Minibinder designs against ribosomal protein uS9

The surface covered by the binder was a largely helical patch, edged by loops and a little strand, on small ribosomal subunit protein uS9 from Euryarchaeota. All structures and outcomes below are computed predictions, and none comes from an assay.

Target sequence, possibly a single domain of the protein: MKTVQTTGKRKTAVARATVKKGSGNIYINNRALDTFEPELARLKIKEPIRLAGDVTEEIDIEVNVSGGGYMGQADASRTAIAKGLIEWTEDEELYKKFKEYDESLTKSDMRRKESKKPGGRGARKKRQKSYR

Starting binder, 67 residues: GSAEAYRRRRQEYYLARLEAAKGNPELYRYIFHKAFRDMDYLEAGGEEVDDDDDDDEEARLARRHHQ

At the start, the binder's first helix rested Q11 and L15 against the target's P38 to L40 stretch. Its second helix laid F32, F36 and M39 across the target's L40, K44, M71 and their neighbours. On the same helix, R29 reached target Y101, D40 formed salt bridges with target R10 and K11, and E43 hydrogen-bonded to the backbone of target Y70 and M71.

A script chose the swaps. Each design was made from, and compared with, the best one up to that point, called the parent. Swaps always refer to binder residues.

Design 1. F32→L, in the second helix, was superior by the score. The phenylalanine had lain against the target's L40, L43, K44 and E47, whereas leucine touched only K44 and E47. Next door, binder H33 came to rest against target K44 and D102 and hydrogen-bonded to E47, while binder Q11 lost touch with target P38. The smaller hydrophobic side chain may have let this turn of the helix settle closer, bringing H33 into play. This design became the parent.

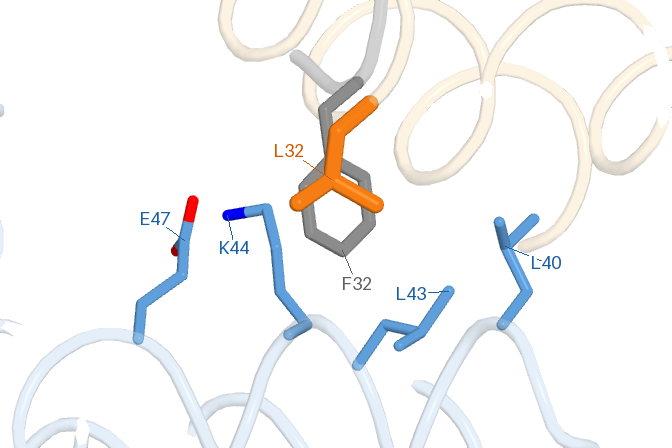
F32→L beside target L40, L43, K44 and E47, with the old side chain gray, the new one orange and the target's residues blue. These views use one predicted model apiece and draw its polar contacts as dashes; the discussion ignores those that don't recur across predictions.

Design 2. With L32→N, F36→D and E43→L together, the modelled interface deteriorated sharply, and the binder could not be placed with confidence. In the parent, L32 had touched target K44 and E47, F36 had covered K44, M71, A74 and D75, and E43 had bonded to the backbone of Y70 and M71. The swaps made two hydrophobic positions polar, put a negative charge near target D75, and left position 43 without a side-chain hydrogen-bond acceptor. Any of these could have been costly, and their shares cannot be separated. The parent was kept.

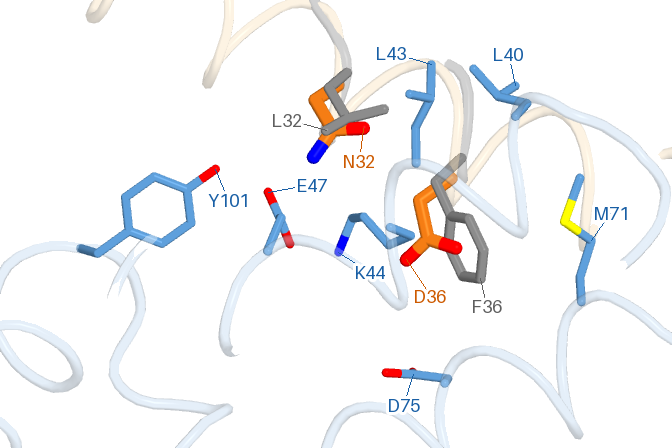
F36→D and L32→N, with the variant laid onto the parent's pose, near target L40, K44, E47, M71 and D75.

Design 3. The combination of Y28→I, R29→H and A44→S was inferior by the score. Binder Y28 had only grazed target L43 and R50, and isoleucine made no lasting contact. H29 kept the arginine's hold on target Y101 and added a hydrogen bond to it, S44 bonded to target K11, and binder Q11 regained target P38. However, binder L32 and H33 both left target K44, and H33 lost its bond to E47. The new polar contacts apparently did not make up for this loosening, though no single swap can be blamed. None was retained.

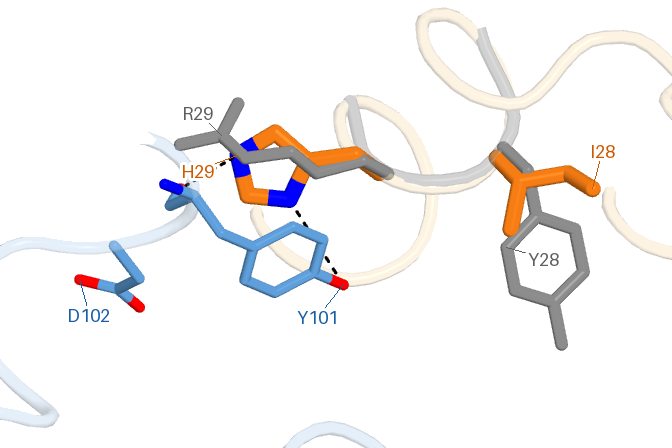
R29→H and Y28→I near target Y101 and D102, with the old binder laid onto the new pose.

Design 4. The modelled interface deteriorated when R7→Y, Y14→F and E43→D were combined. In the first helix, position 7 stayed clear of the target, and position 14 lay against target L40 with either ring. The clearest local change was at 43, where aspartate, one methylene shorter than glutamate, only brushed target G69, Y70 and M71 and lost the backbone hydrogen bonds. Binder L32 and H33 also left target K44, and binder F36 exchanged A74 for E47. Insufficient reach at 43 is a plausible cause, but it was not tested alone. The parent stayed.

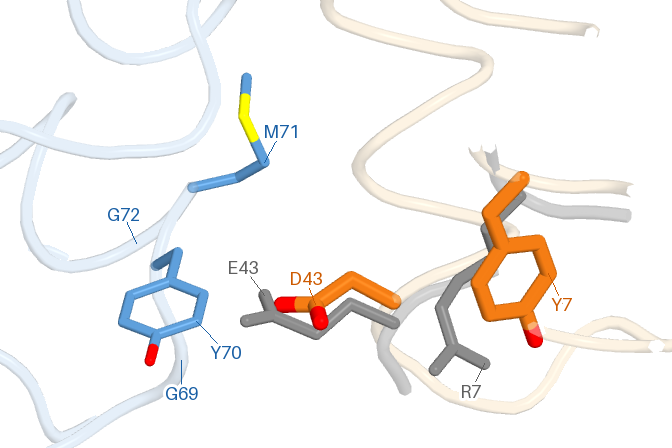
E43→D and R7→Y, with target G69, Y70, M71 and G72 drawn.

Design 5. H33→R, M39→I and E43→W gave a design far inferior by the score, with no reliable placement on the target. Binder H33 had sat against target K44 and D102 while bonding to E47, and binder M39 had spanned target L40 and M71. Arginine may have been unwelcome beside K44, and isoleucine is shorter, stiffer and less suited to a helix than methionine. Tryptophan could not reproduce the carboxylate's bonds to the target backbone. These explanations remain inferences about a joint change, and all three swaps were dropped.

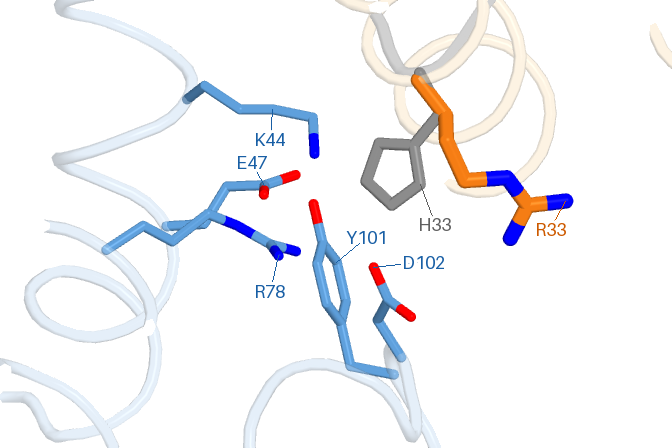
H33→R, with the variant laid onto the parent's pose, among target K44, E47, R78, Y101 and D102.

Design 6. R37→D, in the second helix, improved the modelled interface. The arginine had made no persistent contact with the target. The aspartate lay against target K113, and the binder adopted a somewhat different position. No salt bridge was seen for D37, but exchanging a positive charge for a negative one probably suited this part of the target, which is rich in lysine and arginine. The swap was carried forward in the new parent.

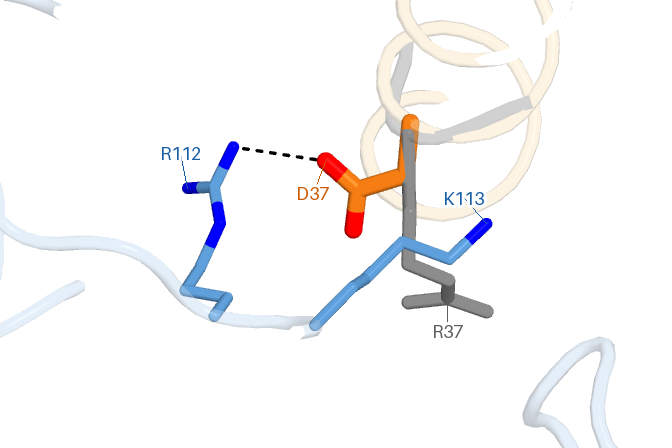
R37→D near target R112 and K113, with the old binder laid onto the new pose.

Design 7. L15→A, in the first helix, was far inferior by the score. Leucine had rested against target E39 and L40, and alanine reached neither. The binder moved, and its Q11 lost both its contact with target L40 and its hydrogen bonds to the backbone of E39 and L40. Because this swap came alone, it suggests that hydrophobic bulk at 15 held the first helix where Q11 could make those bonds. Leucine was kept.

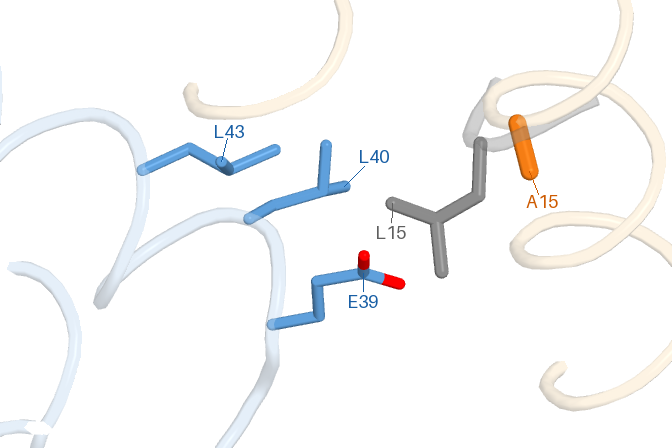
L15→A opposite target E39, L40 and L43.

Design 8. A35→G, D38→V and A44→E, all in the second helix, together proved superior by the score. Glycine gave up most of the alanine's contact with target L40. Valine traded the aspartate's salt bridge with target K113 for a nonpolar contact with P118, which binder Y41 also met as the binder repositioned. E44 lay along target K11 and formed a salt bridge with it, where alanine had scarcely reached. The new charge pair and the cover over the proline may have outweighed the losses, but credit cannot be given to one swap. All three entered the parent.

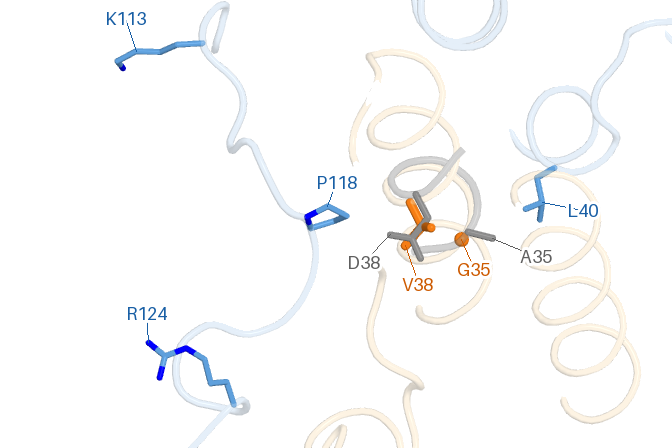
D38→V and A35→G with target L40, K113, P118 and R124.

Design 9. D51→E left the design level with the parent by the score. This position lay in the acidic loop after the second helix, and neither side chain held on to the target. The binder's placement changed and its M39 picked up target P38, without an evident benefit. The swap preserved the charge away from the interface, which probably explains the tie. It was not adopted.

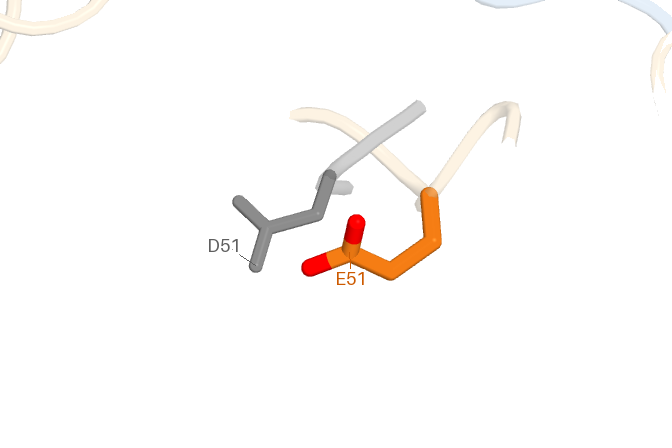
D51→E, with no target residue close enough to be drawn.

Design 10. L32→W made the modelled interface deteriorate severely, leaving the binder's position uncertain. In the parent, leucine had fitted against target L43, K44 and E47. Tryptophan is also hydrophobic, but its rigid double ring was probably too large for that space. This agreed with design 1, where going from phenylalanine to leucine had helped, and pointed to a size limit at this position. L32 remained.

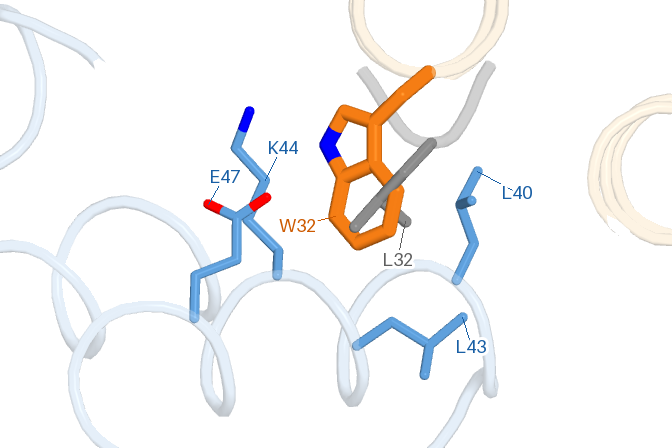
L32→W beside target L40, L43, K44 and E47.

Design 11. By the score, G35→Q, F36→A and E44→Q were jointly far inferior, and no dependable binding arrangement emerged. Binder F36 had filled a broad site formed by target A41, K44, M71, A74 and D75, which alanine would leave mostly empty. Glutamine at 35 added bulk close to target L40, and glutamine at 44 removed the charge that had paired with target K11. Design 2 had also lost the F36 ring and fared very poorly, which hints at its importance, although both designs carried other swaps. The parent was unchanged.

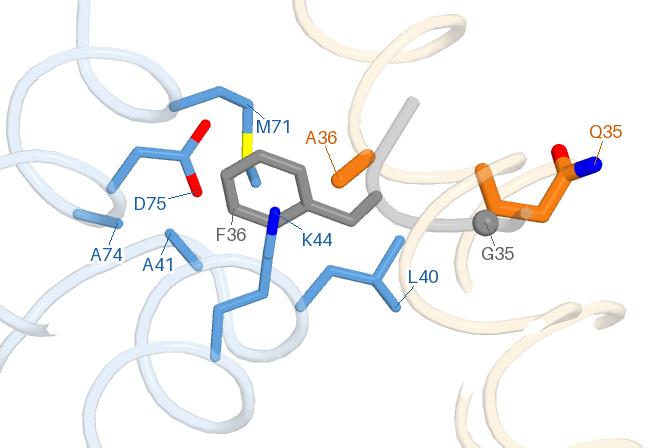
F36→A and G35→Q among target L40, A41, K44, M71, A74 and D75.

Design 12. G1→S made no appreciable difference to the score. The binder's first residue stayed off the target as either glycine or serine, so the added hydroxyl presumably had nothing there to bond with. Glycine was kept.

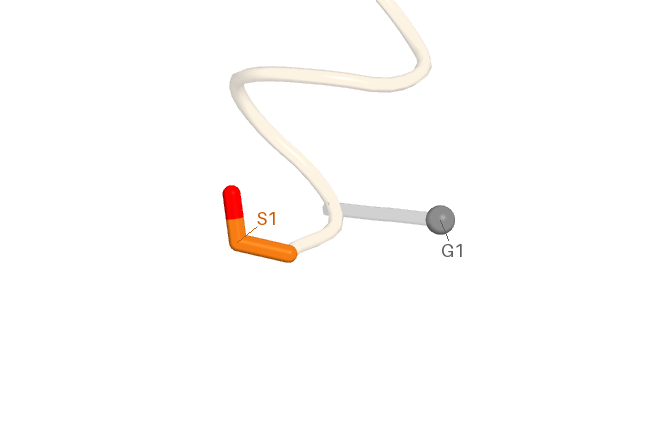
G1→S, with the old binder laid onto the new pose and no target residue near enough to show.

Design 13. With D50→E, the modelled interface was about as good as the parent's. Neither acid at this loop position made a stable contact with the target. The binder shifted and its V38 lost target P118, which suggests that this edge contact mattered little by itself. The swap was not carried forward.

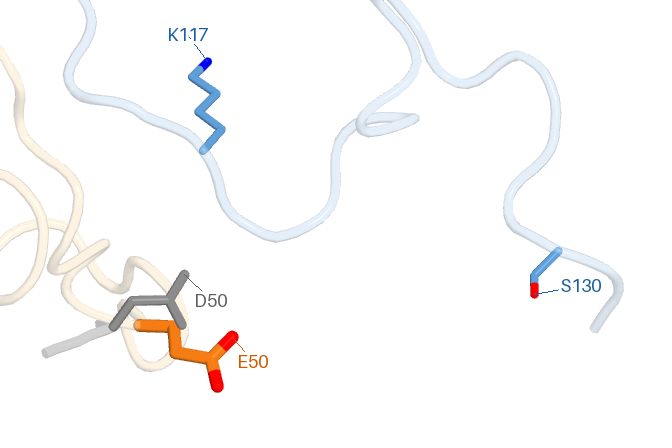
D50→E with target K117 and S130.

Design 14. E43→K, on its own, was inferior by the score. Glutamate had lain against target G69, Y70 and M71 and accepted hydrogen bonds from the backbone of the last two, while lysine merely touched Y70. Binder V38 and Y41 also came away from target P118. Backbone NH groups at the start of a helix favor a negatively charged acceptor, which lysine cannot supply. Together with the aspartate of design 4, this suggests that the position needed both the charge and the length of glutamate. E43 stayed.

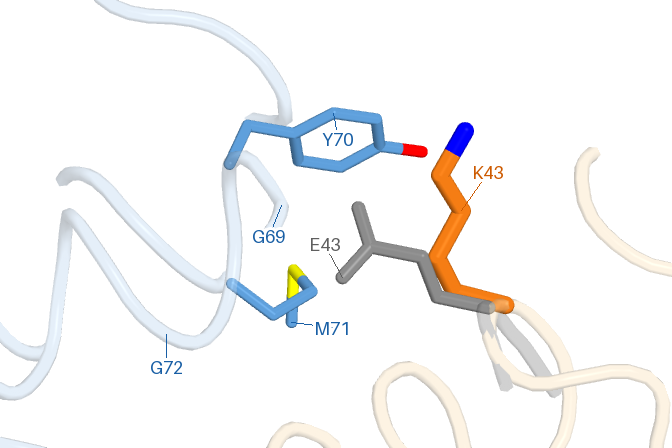
E43→K next to target G69, Y70, M71 and G72.

Design 15. E12→A, in the first helix, scored much like the parent. The binder's placement altered, but position 12 had no regular partner on the target before or after. Alanine suits a helix well, and the lost charge was apparently dispensable. The parent was retained.

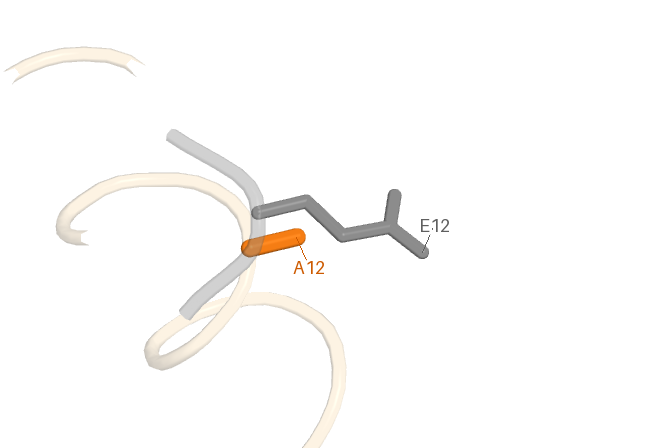
E12→A, with no target residue within drawing range.

Design 16. The modelled interface neither improved nor deteriorated with G23→D, D51→E and D56→E. Positions 23 and 51 lay in loops and 56 in the third helix, and none engaged the target in either form. The tie was consistent with their lying outside the interface, and the swaps were left behind.

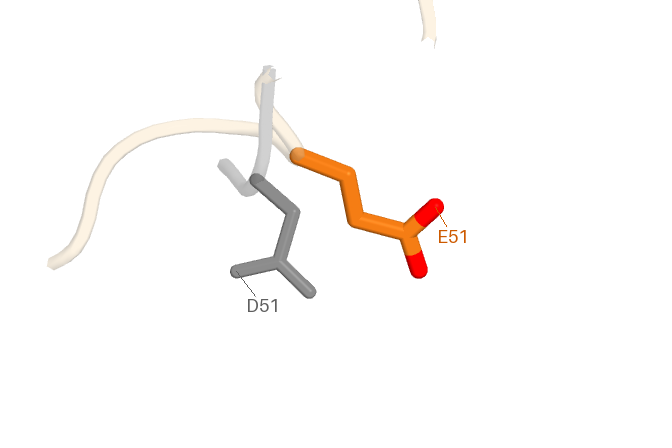
D51→E, shown without target residues because none lay close enough.

Design 17. L15→I was on a par with the parent by the score. Isoleucine rested against target E39 and L40 just as leucine had, although binder V38 lost target P118. Set beside the alanine of design 7, this suggests that the position needed a hydrophobic side chain of about this size and tolerated a change in branching. Leucine was retained.

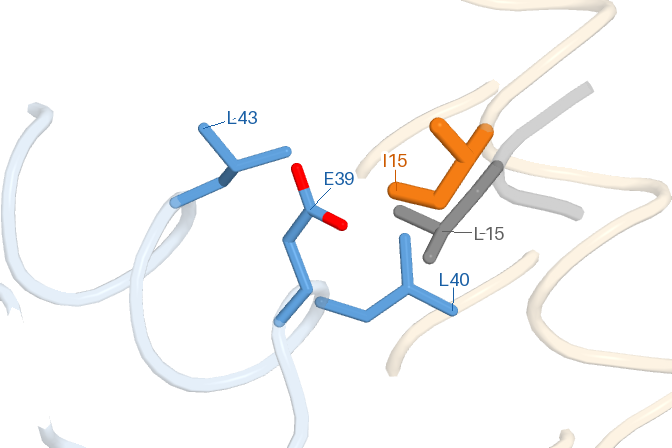
L15→I opposite target E39, L40 and L43.

The best design overall was design 8, which carried F32→L, A35→G, R37→D, D38→V and A44→E. It was far superior to the starting binder by the score, and its interface was predicted with confidence.

Final sequence: GSAEAYRRRRQEYYLARLEAAKGNPELYRYILHKGFDVMDYLEEGGEEVDDDDDDDEEARLARRHHQ

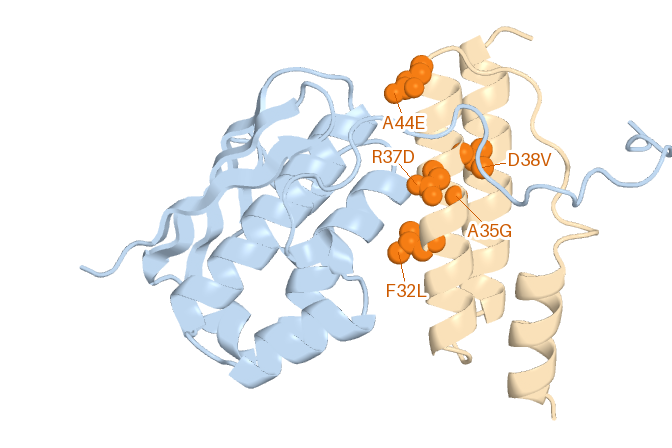
The whole final complex, with the target pale blue, the binder pale orange and the side chains that differ from the start as orange spheres.

The predictions favor a binder that covers the target's L40 and M71 with nonpolar side chains and secures the edges with polar ones. On the binder's first helix, that means leucine or isoleucine at 15, with Y14 against target L40 and Q11 bonded to the backbone of E39 and L40. On the second, it means a medium-sized hydrophobe such as leucine at 32. The best model also had F36 in the site between target K44, M71 and D75, M39 across L40 and M71, H33 bonded to E47 and R29 at Y101, though these binder positions were never changed singly.

The predictions also favor acids toward the target's basic residues and exposed backbone. Binder E43 reached the backbone of Y70 and M71, D40 paired with R10 and K11, and E44 paired with K11. Aspartate was preferred to arginine at 37, even though it kept no steady contact in the final model. Binder V38 and Y41 added a peripheral contact at target P118.

The changes to avoid, by these predictions, are alanine at 15, tryptophan at 32, lysine at 43 and, on evidence from combined swaps only, a shorter acid at 43 or loss of the ring at 36. Swaps at binder positions 1, 12, 23, 50, 51 and 56, away from the interface, brought no predicted gain.